Tuning a nanobody against an RNA polymerase alpha domain

The target is an RNA polymerase alpha subunit C-terminal domain-containing protein from Planctomycetota.

Target sequence: MATRIPLIRSDEQNRNMQERLDMSTAEIGLTVRTTNCLEEKGIFTVHDLLNCTREDLLSISNFGEKTLEEVYHSLETIGFFRKNVRPK

Starting nanobody, numbered sequentially along the chain: QVQLQESGGGLVQAGGSLRLSCAASGTIFSNLDMGWYRQAPGKERELVAGIDTDGSTEYADSVKSRFTISRDNAKNTVYLQMNSLKPEDTAVYYCAAGFSIFVSEYYWGQGTQVTVSS

All structures and binding effects here are computed, not measured.

Step 1. Swapping the nanobody's glycine 50 to histidine and glutamate 105 to alanine gives a design predicted to bind worse. In CDR3, alanine still touches the target's Phe80 but gives up the salt bridge to Arg20 and packing on Met17. His50, in CDR2, finds no steady partner. The pose shifts, and framework Tyr37 leaves the target's Met1 and Ala2. The starting design remains the current lead.

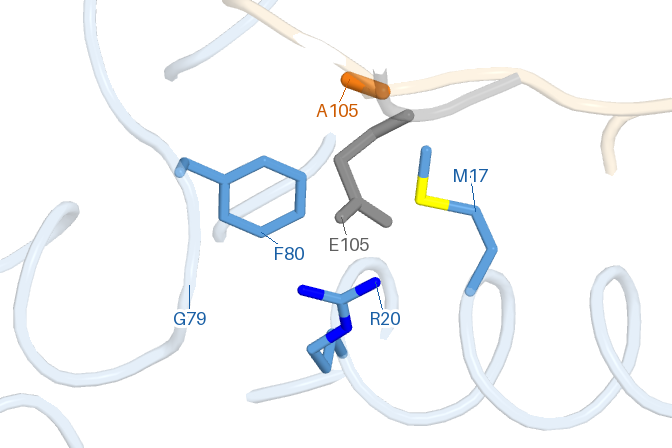
Glutamate 105 to alanine, with the old side chain in gray, the new one in orange, and target Met17, Arg20, Gly79 and Phe80 in blue. These views use one predicted model apiece and draw its polar contacts as dashes; the description keeps to bonds found in a majority of the models.

Step 2. Glutamate 58 to aspartate and serine 100 to glycine leave predicted binding about the same, so neither is kept. The shorter acid in CDR2 loses its hydrogen bond to the backbone of target Met1. Gly100 keeps its bond to target Lys83, which runs through the binder's backbone and needs no side chain. Nearby, the binder's Phe102 gains packing on target Tyr72.

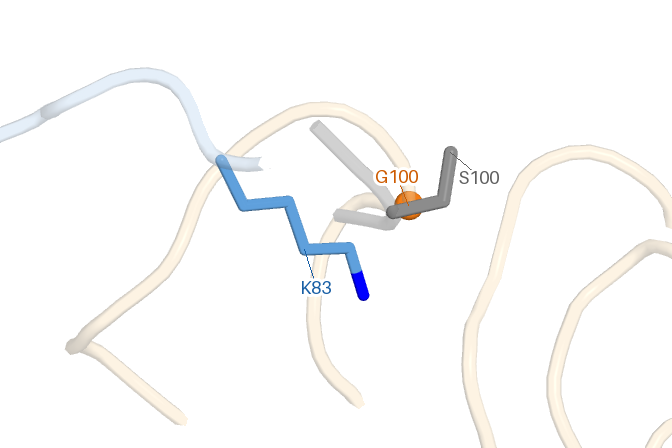
Serine 100 to glycine, beside target Lys83.

Step 3. With asparagine 31 to glutamine and glutamate 105 to asparagine, predicted binding is again about level, and the current lead stays. Gln31, in CDR1, preserves the hydrogen bond to the backbone of target Asn51. Asn105 still packs on the target's Met17 and Phe80, and replaces the salt bridge with hydrogen bonds to Arg20 and the Gly79 backbone. A neutral polar group seems able to stand in for the charge.

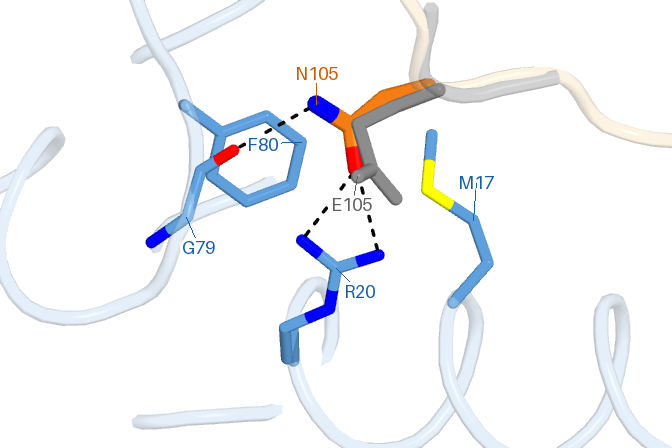
Glutamate 105 to asparagine, with target Met17, Arg20, Gly79 and Phe80.

Step 4. Threonine 27 to serine and isoleucine 28 to leucine, both in CDR1, are predicted to bind worse and are dropped. Ser27 keeps the hydrogen bond to target His47 and adds one to Asn51, but Leu28 only grazes Asn51, where isoleucine packed against it. That looser fit may outweigh the added bond.

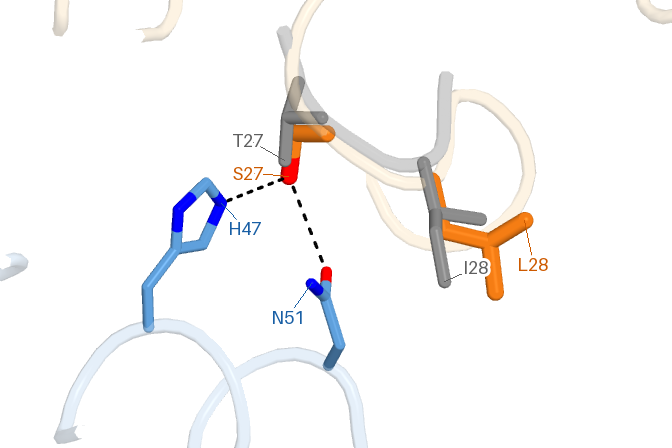
Threonine 27 to serine and isoleucine 28 to leucine, with target His47 and Asn51.

Step 5. Glycine 26 to phenylalanine plus threonine 27 to methionine is predicted to bind far worse, leaving the current lead in place. Methionine has no hydroxyl to bond with target His47, and the new ring at 26 hardly meets that residue. CDR3 suffers too, as Phe99 comes off target Met17 and Glu105 off target Phe80. The extra bulk buys no packing.

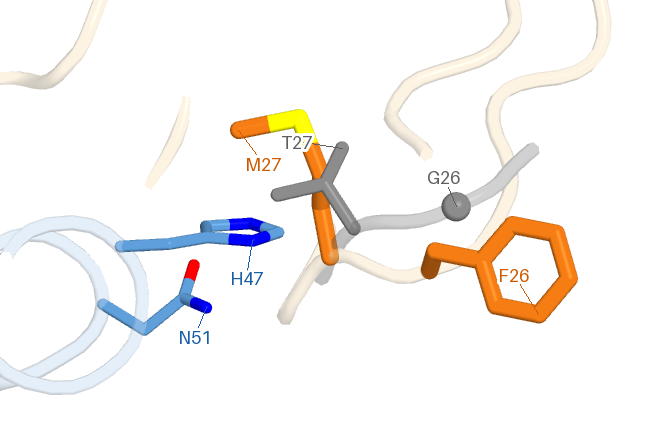
Glycine 26 to phenylalanine and threonine 27 to methionine, with target His47 and Asn51.

Step 6. Asparagine 31 to arginine, together with serine 100 to glycine, is predicted to bind better, and both swaps enter the current lead. Arg31 keeps the bond to the backbone of target Asn51, and its long, positive side chain adds a salt bridge to Asp56. Gly100 still holds target Lys83, and Phe102 again gains target Tyr72. Glycine brought no clear benefit in step 2, which points toward the salt bridge, though neither swap is tested alone.

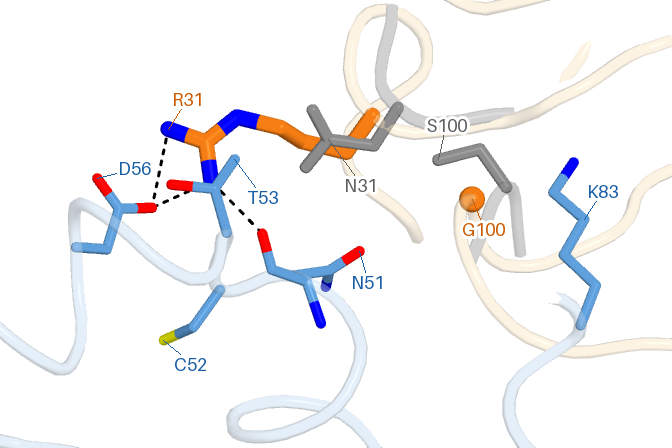
Asparagine 31 to arginine and serine 100 to glycine, with target Asn51, Cys52, Thr53, Asp56 and Lys83.

Step 7. Glutamate 58 to aspartate and phenylalanine 102 to isoleucine make little difference to predicted binding and are not kept. Asp58 again lets go of target Met1. Ile102, in CDR3, retains the target's Leu50, Phe80 and Phe81 but loses Tyr72, Leu75 and Arg82. This largely hydrophobic patch apparently accepts a smaller nonpolar residue.

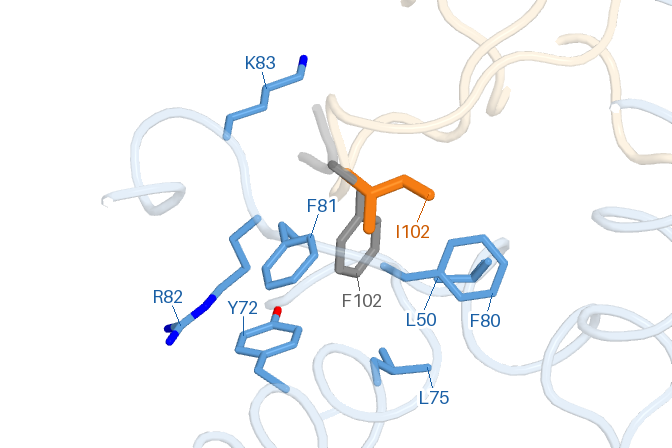
Phenylalanine 102 to isoleucine, with target Leu50, Tyr72, Leu75, Phe80, Phe81, Arg82 and Lys83.

Step 8. The design with glutamate 58 to glutamine and glutamate 105 to valine is predicted to bind far worse and is discarded. Gln58 loses the bond to target Met1, a loss tolerated earlier. Val105 packs on the target's Met17 and Phe80 but, unlike asparagine, offers Arg20 no polar partner, a plausible cause. Framework Glu44 also leaves target Pro6, and Phe99 leaves target Met17.

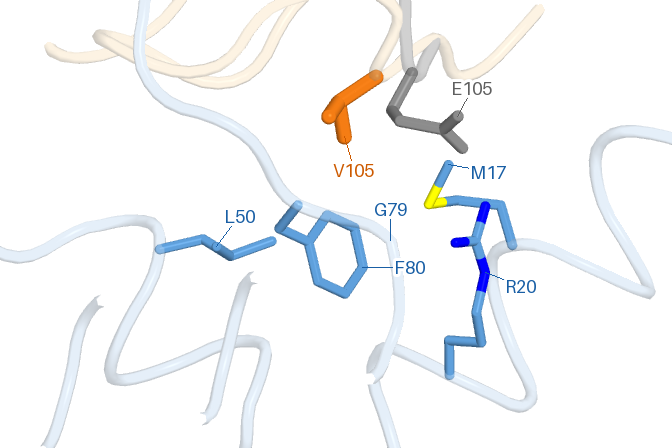
Glutamate 105 to valine, with target Met17, Arg20, Leu50, Gly79 and Phe80.

Step 9. Changing isoleucine 28 to tyrosine and glycine 100 back to serine is predicted to make binding worse, so the current lead holds. Tyr28 packs on target Asn51 as isoleucine did, and Ser100 keeps the backbone bond to target Lys83. These contacts do not explain the decline.

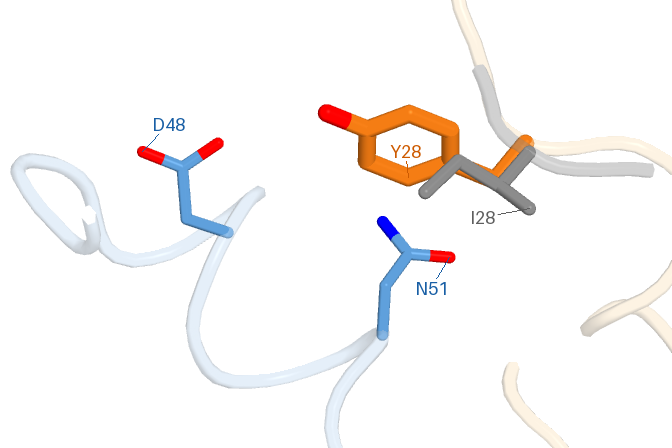
Isoleucine 28 to tyrosine, with target Asp48 and Asn51.

Step 10. Arginine 31 to lysine with tyrosine 106 to phenylalanine is predicted to bind worse, and both are set aside. Lysine reproduces arginine's links to the target's Asn51 and Asp56. The visible loss is in CDR3, where Tyr106 packed on the target's Met1, Ala2 and Ile5 and bonded to the Ala2 backbone. Phe106, lacking the hydroxyl, merely brushes target Asn14 and Met17, and the binder's Tyr37 also releases the target's N-terminus.

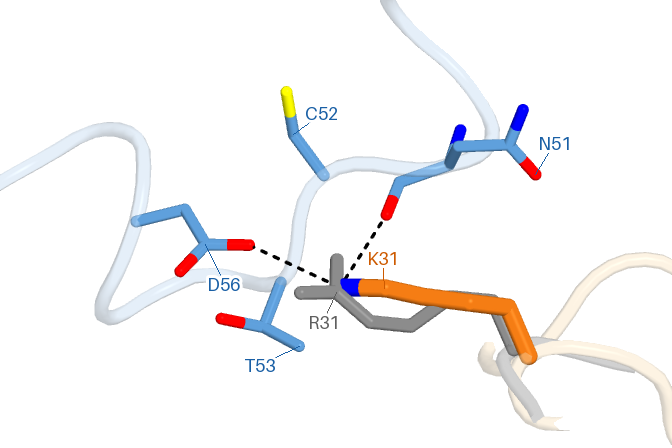
Arginine 31 to lysine, with target Asn51, Cys52, Thr53 and Asp56.

Step 11. Isoleucine 101 to glutamine and tyrosine 107 to phenylalanine, both in CDR3, are predicted to bind better and join the current lead. Phe107 extends the packing on target Asn14 and Met17 to Gln18 and Leu21, a helical surface that may suit a wholly nonpolar ring. Gln101 gives up packing on target Tyr72 and a backbone bond to Lys83, keeping only glancing contacts. The pose shifts: Tyr37 leaves the target's N-terminus, Ser104 meets target Phe80, and Glu105 and the Tyr106 backbone engage target Gln13. The gain may lie in this reseating as much as in either side chain.

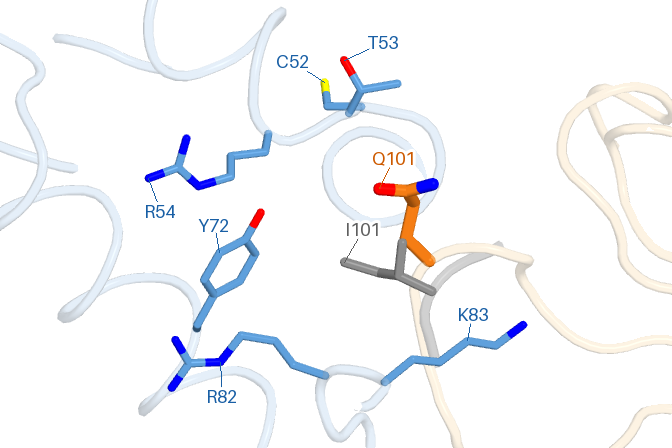
Isoleucine 101 to glutamine, with target Cys52, Thr53, Arg54, Tyr72, Arg82 and Lys83.

Step 12. Swapping arginine 31 to methionine and glutamine 101 to threonine is predicted to weaken binding, and neither is carried forward. Met31 packs on the target's Asn51 and Thr53 but forms neither the hydrogen bond nor the Asp56 salt bridge. Thr101 restores the backbone bond to target Lys83, while the pose moves and Glu105 and Tyr106 lose target Gln13. The result fits a preference for positive charge at 31.

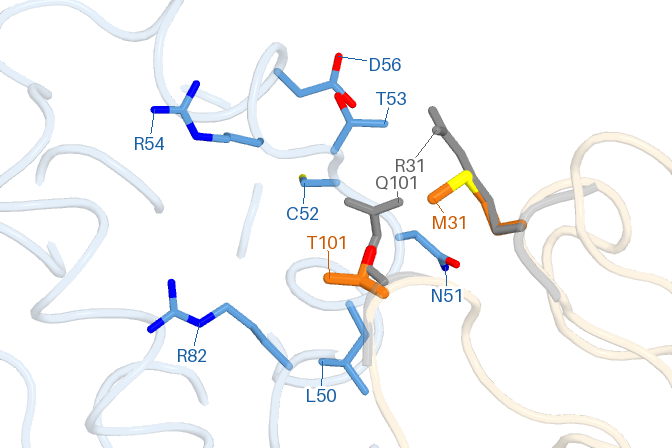
Arginine 31 to methionine and glutamine 101 to threonine, with target residues including Asn51, Thr53, Asp56 and Arg82.

Step 13. Phenylalanine 99 to isoleucine and phenylalanine 107 to leucine are predicted to bind far worse and are dropped. Ile99 keeps target Leu21 but loses His47 and Leu50, while Leu107 loses target Gln18 and Leu21. As the pose changes, Phe102 slips off the target's Phe80 and Phe81, and Val103 moves onto target Leu50 and Phe80. Hydrophobicity alone seems insufficient: at least one ring is probably needed for its size and shape.

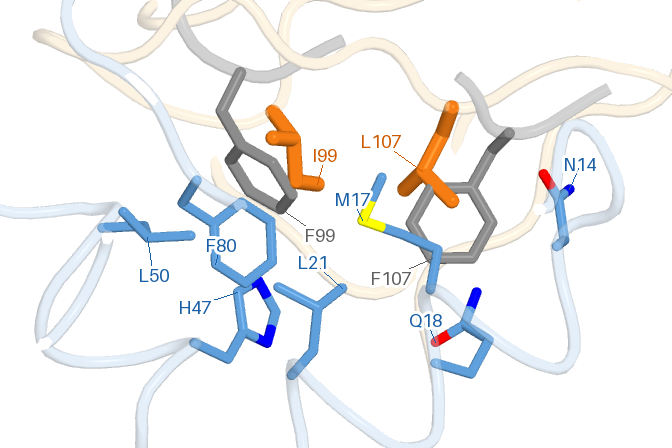
Phenylalanine 99 to isoleucine and phenylalanine 107 to leucine, with target residues including Met17, Gln18, Leu21, His47 and Leu50.

Step 14. With isoleucine 28 to serine and glutamate 105 to leucine, the nanobody is predicted to bind far worse, and the current lead stands. Little Ser28 scarcely reaches target Asn51. Leu105 loses glutamate's packing on target Gln13 and only skims Met17. In the shifted pose, Tyr106 loses its bond to target Gln13 and Phe107 leaves target Gln18. Both loops loosen, so either swap could be responsible.

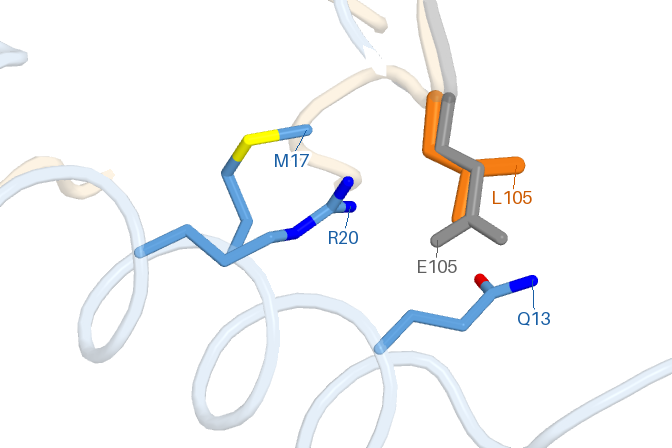
Glutamate 105 to leucine, with target Gln13, Met17 and Arg20.

Step 15. Aspartate 33 to threonine and phenylalanine 102 to proline are predicted to bind far worse and are not adopted. Thr33, in CDR1, forfeits the salt bridge to target Lys83, and Pro102 retains only Phe81 of the target's hydrophobic patch. The pose moves, breaking the backbone bonds from Gly100 to target Lys83 and from Val103 to target Phe81. Proline's rigid backbone may distort the loop that makes them.

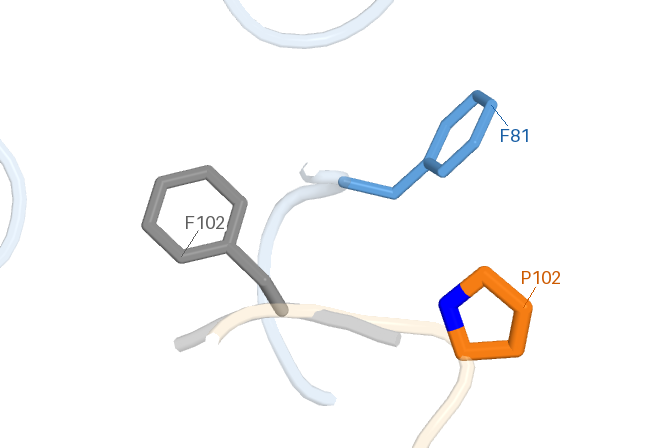
Phenylalanine 102 to proline beside target Phe81, with the old binder laid onto the new pose.

Step 16. Glutamate 105 to tyrosine and tyrosine 106 to histidine leave predicted binding roughly unchanged, and the current lead stays. Tyr105 has no steady contact, while His106 trades the bond to target Gln13 for packing on Met17 and Phe80. That packing may offset what position 105 gives up, along with Ser104's loss of target Phe80 and Phe107's loss of target Gln18.

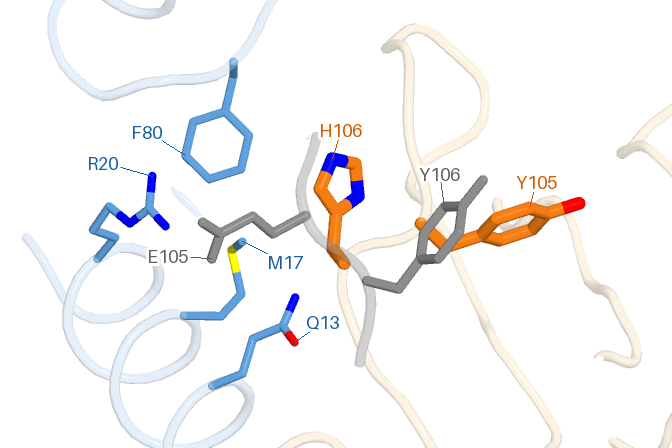
Glutamate 105 to tyrosine and tyrosine 106 to histidine, with target Gln13, Met17, Arg20 and Phe80.

Step 17. Arginine 31 to serine combined with phenylalanine 102 to valine is predicted to bind worse, so neither is kept. Ser31 still bonds to and packs on target Asn51 but has no charge for Asp56. Val102 holds the target's Phe80 and Phe81 yet loses Leu50, which isoleucine retained, as well as Tyr72 and Leu75. The pose shifts and framework contacts with the target's N-terminal stretch return, apparently without making up the difference.

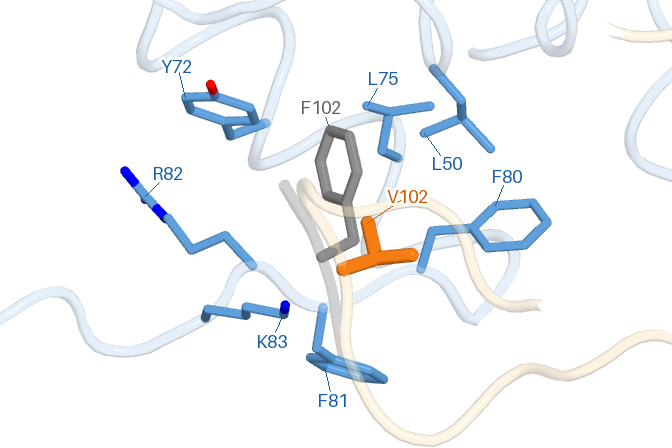
Phenylalanine 102 to valine, with target Leu50, Tyr72, Leu75, Phe80, Phe81, Arg82 and Lys83.

Step 18. Glycine 26 to arginine and tyrosine 106 to tryptophan are predicted to bind worse and are dropped. Arg26, like glycine, hardly touches target His47. Trp106 loses the backbone bond to target Gln13 and rests only lightly on that helix. Glu105 trades target Gln13 for Phe80, which Ser104 loses. Neither larger side chain finds a firm contact.

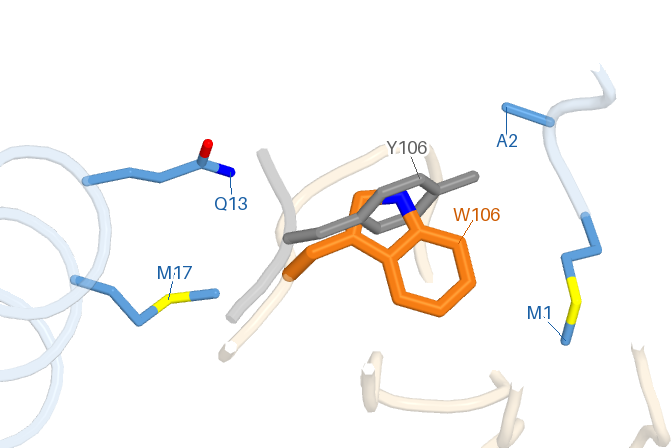
Tyrosine 106 to tryptophan, with target Met1, Ala2, Gln13 and Met17.

The best design is the lead from step 11, carrying asparagine 31 to arginine, serine 100 to glycine, isoleucine 101 to glutamine and tyrosine 107 to phenylalanine. It is predicted to bind far better than the start, with a confidently modelled interface.

Final nanobody: QVQLQESGGGLVQAGGSLRLSCAASGTIFSRLDMGWYRQAPGKERELVAGIDTDGSTEYADSVKSRFTISRDNAKNTVYLQMNSLKPEDTAVYYCAAGFGQFVSEYFWGQGTQVTVSS

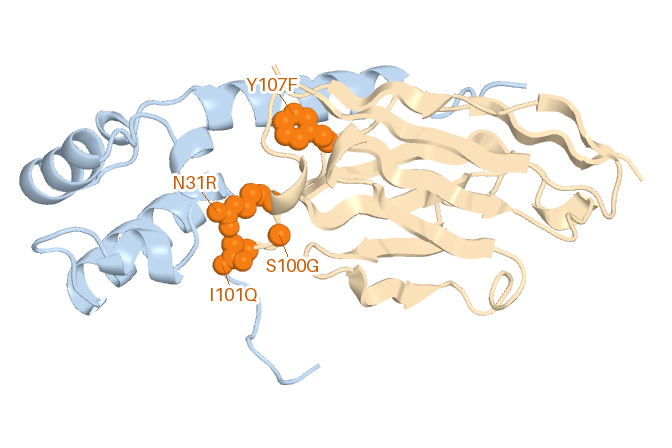
The final complex, with the target in pale blue, the binder in pale orange and the side chains that differ from the start as orange spheres.

So what does this target want? Because the swaps came in pairs, single-position lessons are inferences. The predictions favor a hydrophobic CDR3, with Phe99 on the target's Leu21, His47 and Leu50, and Phe107 along its helix from Asn14 to Leu21. Position 102 suits a sizeable nonpolar residue, phenylalanine or isoleucine, against target Leu50, Phe80 and Phe81. Backbone bonds from Gly100 to target Lys83 and Val103 to target Phe81 hold the loop alongside.

In CDR1, the predictions favor complementary polar groups: Arg31 for target Asp56, Asp33 for target Lys83 and Thr27 for target His47, with Ile28 packed on target Asn51. Position 101 accepts polar glutamine, and contacts with the target's N-terminus appear dispensable in the final pose.

The predictions disfavor designs with bulk at 26, proline or valine at 102, aliphatic residues replacing both rings at 99 and 107, or no positive charge facing target Asp56. At 105, glutamate, asparagine and tyrosine all appear tolerated, while alanine, valine and leucine appear only in designs predicted to bind worse.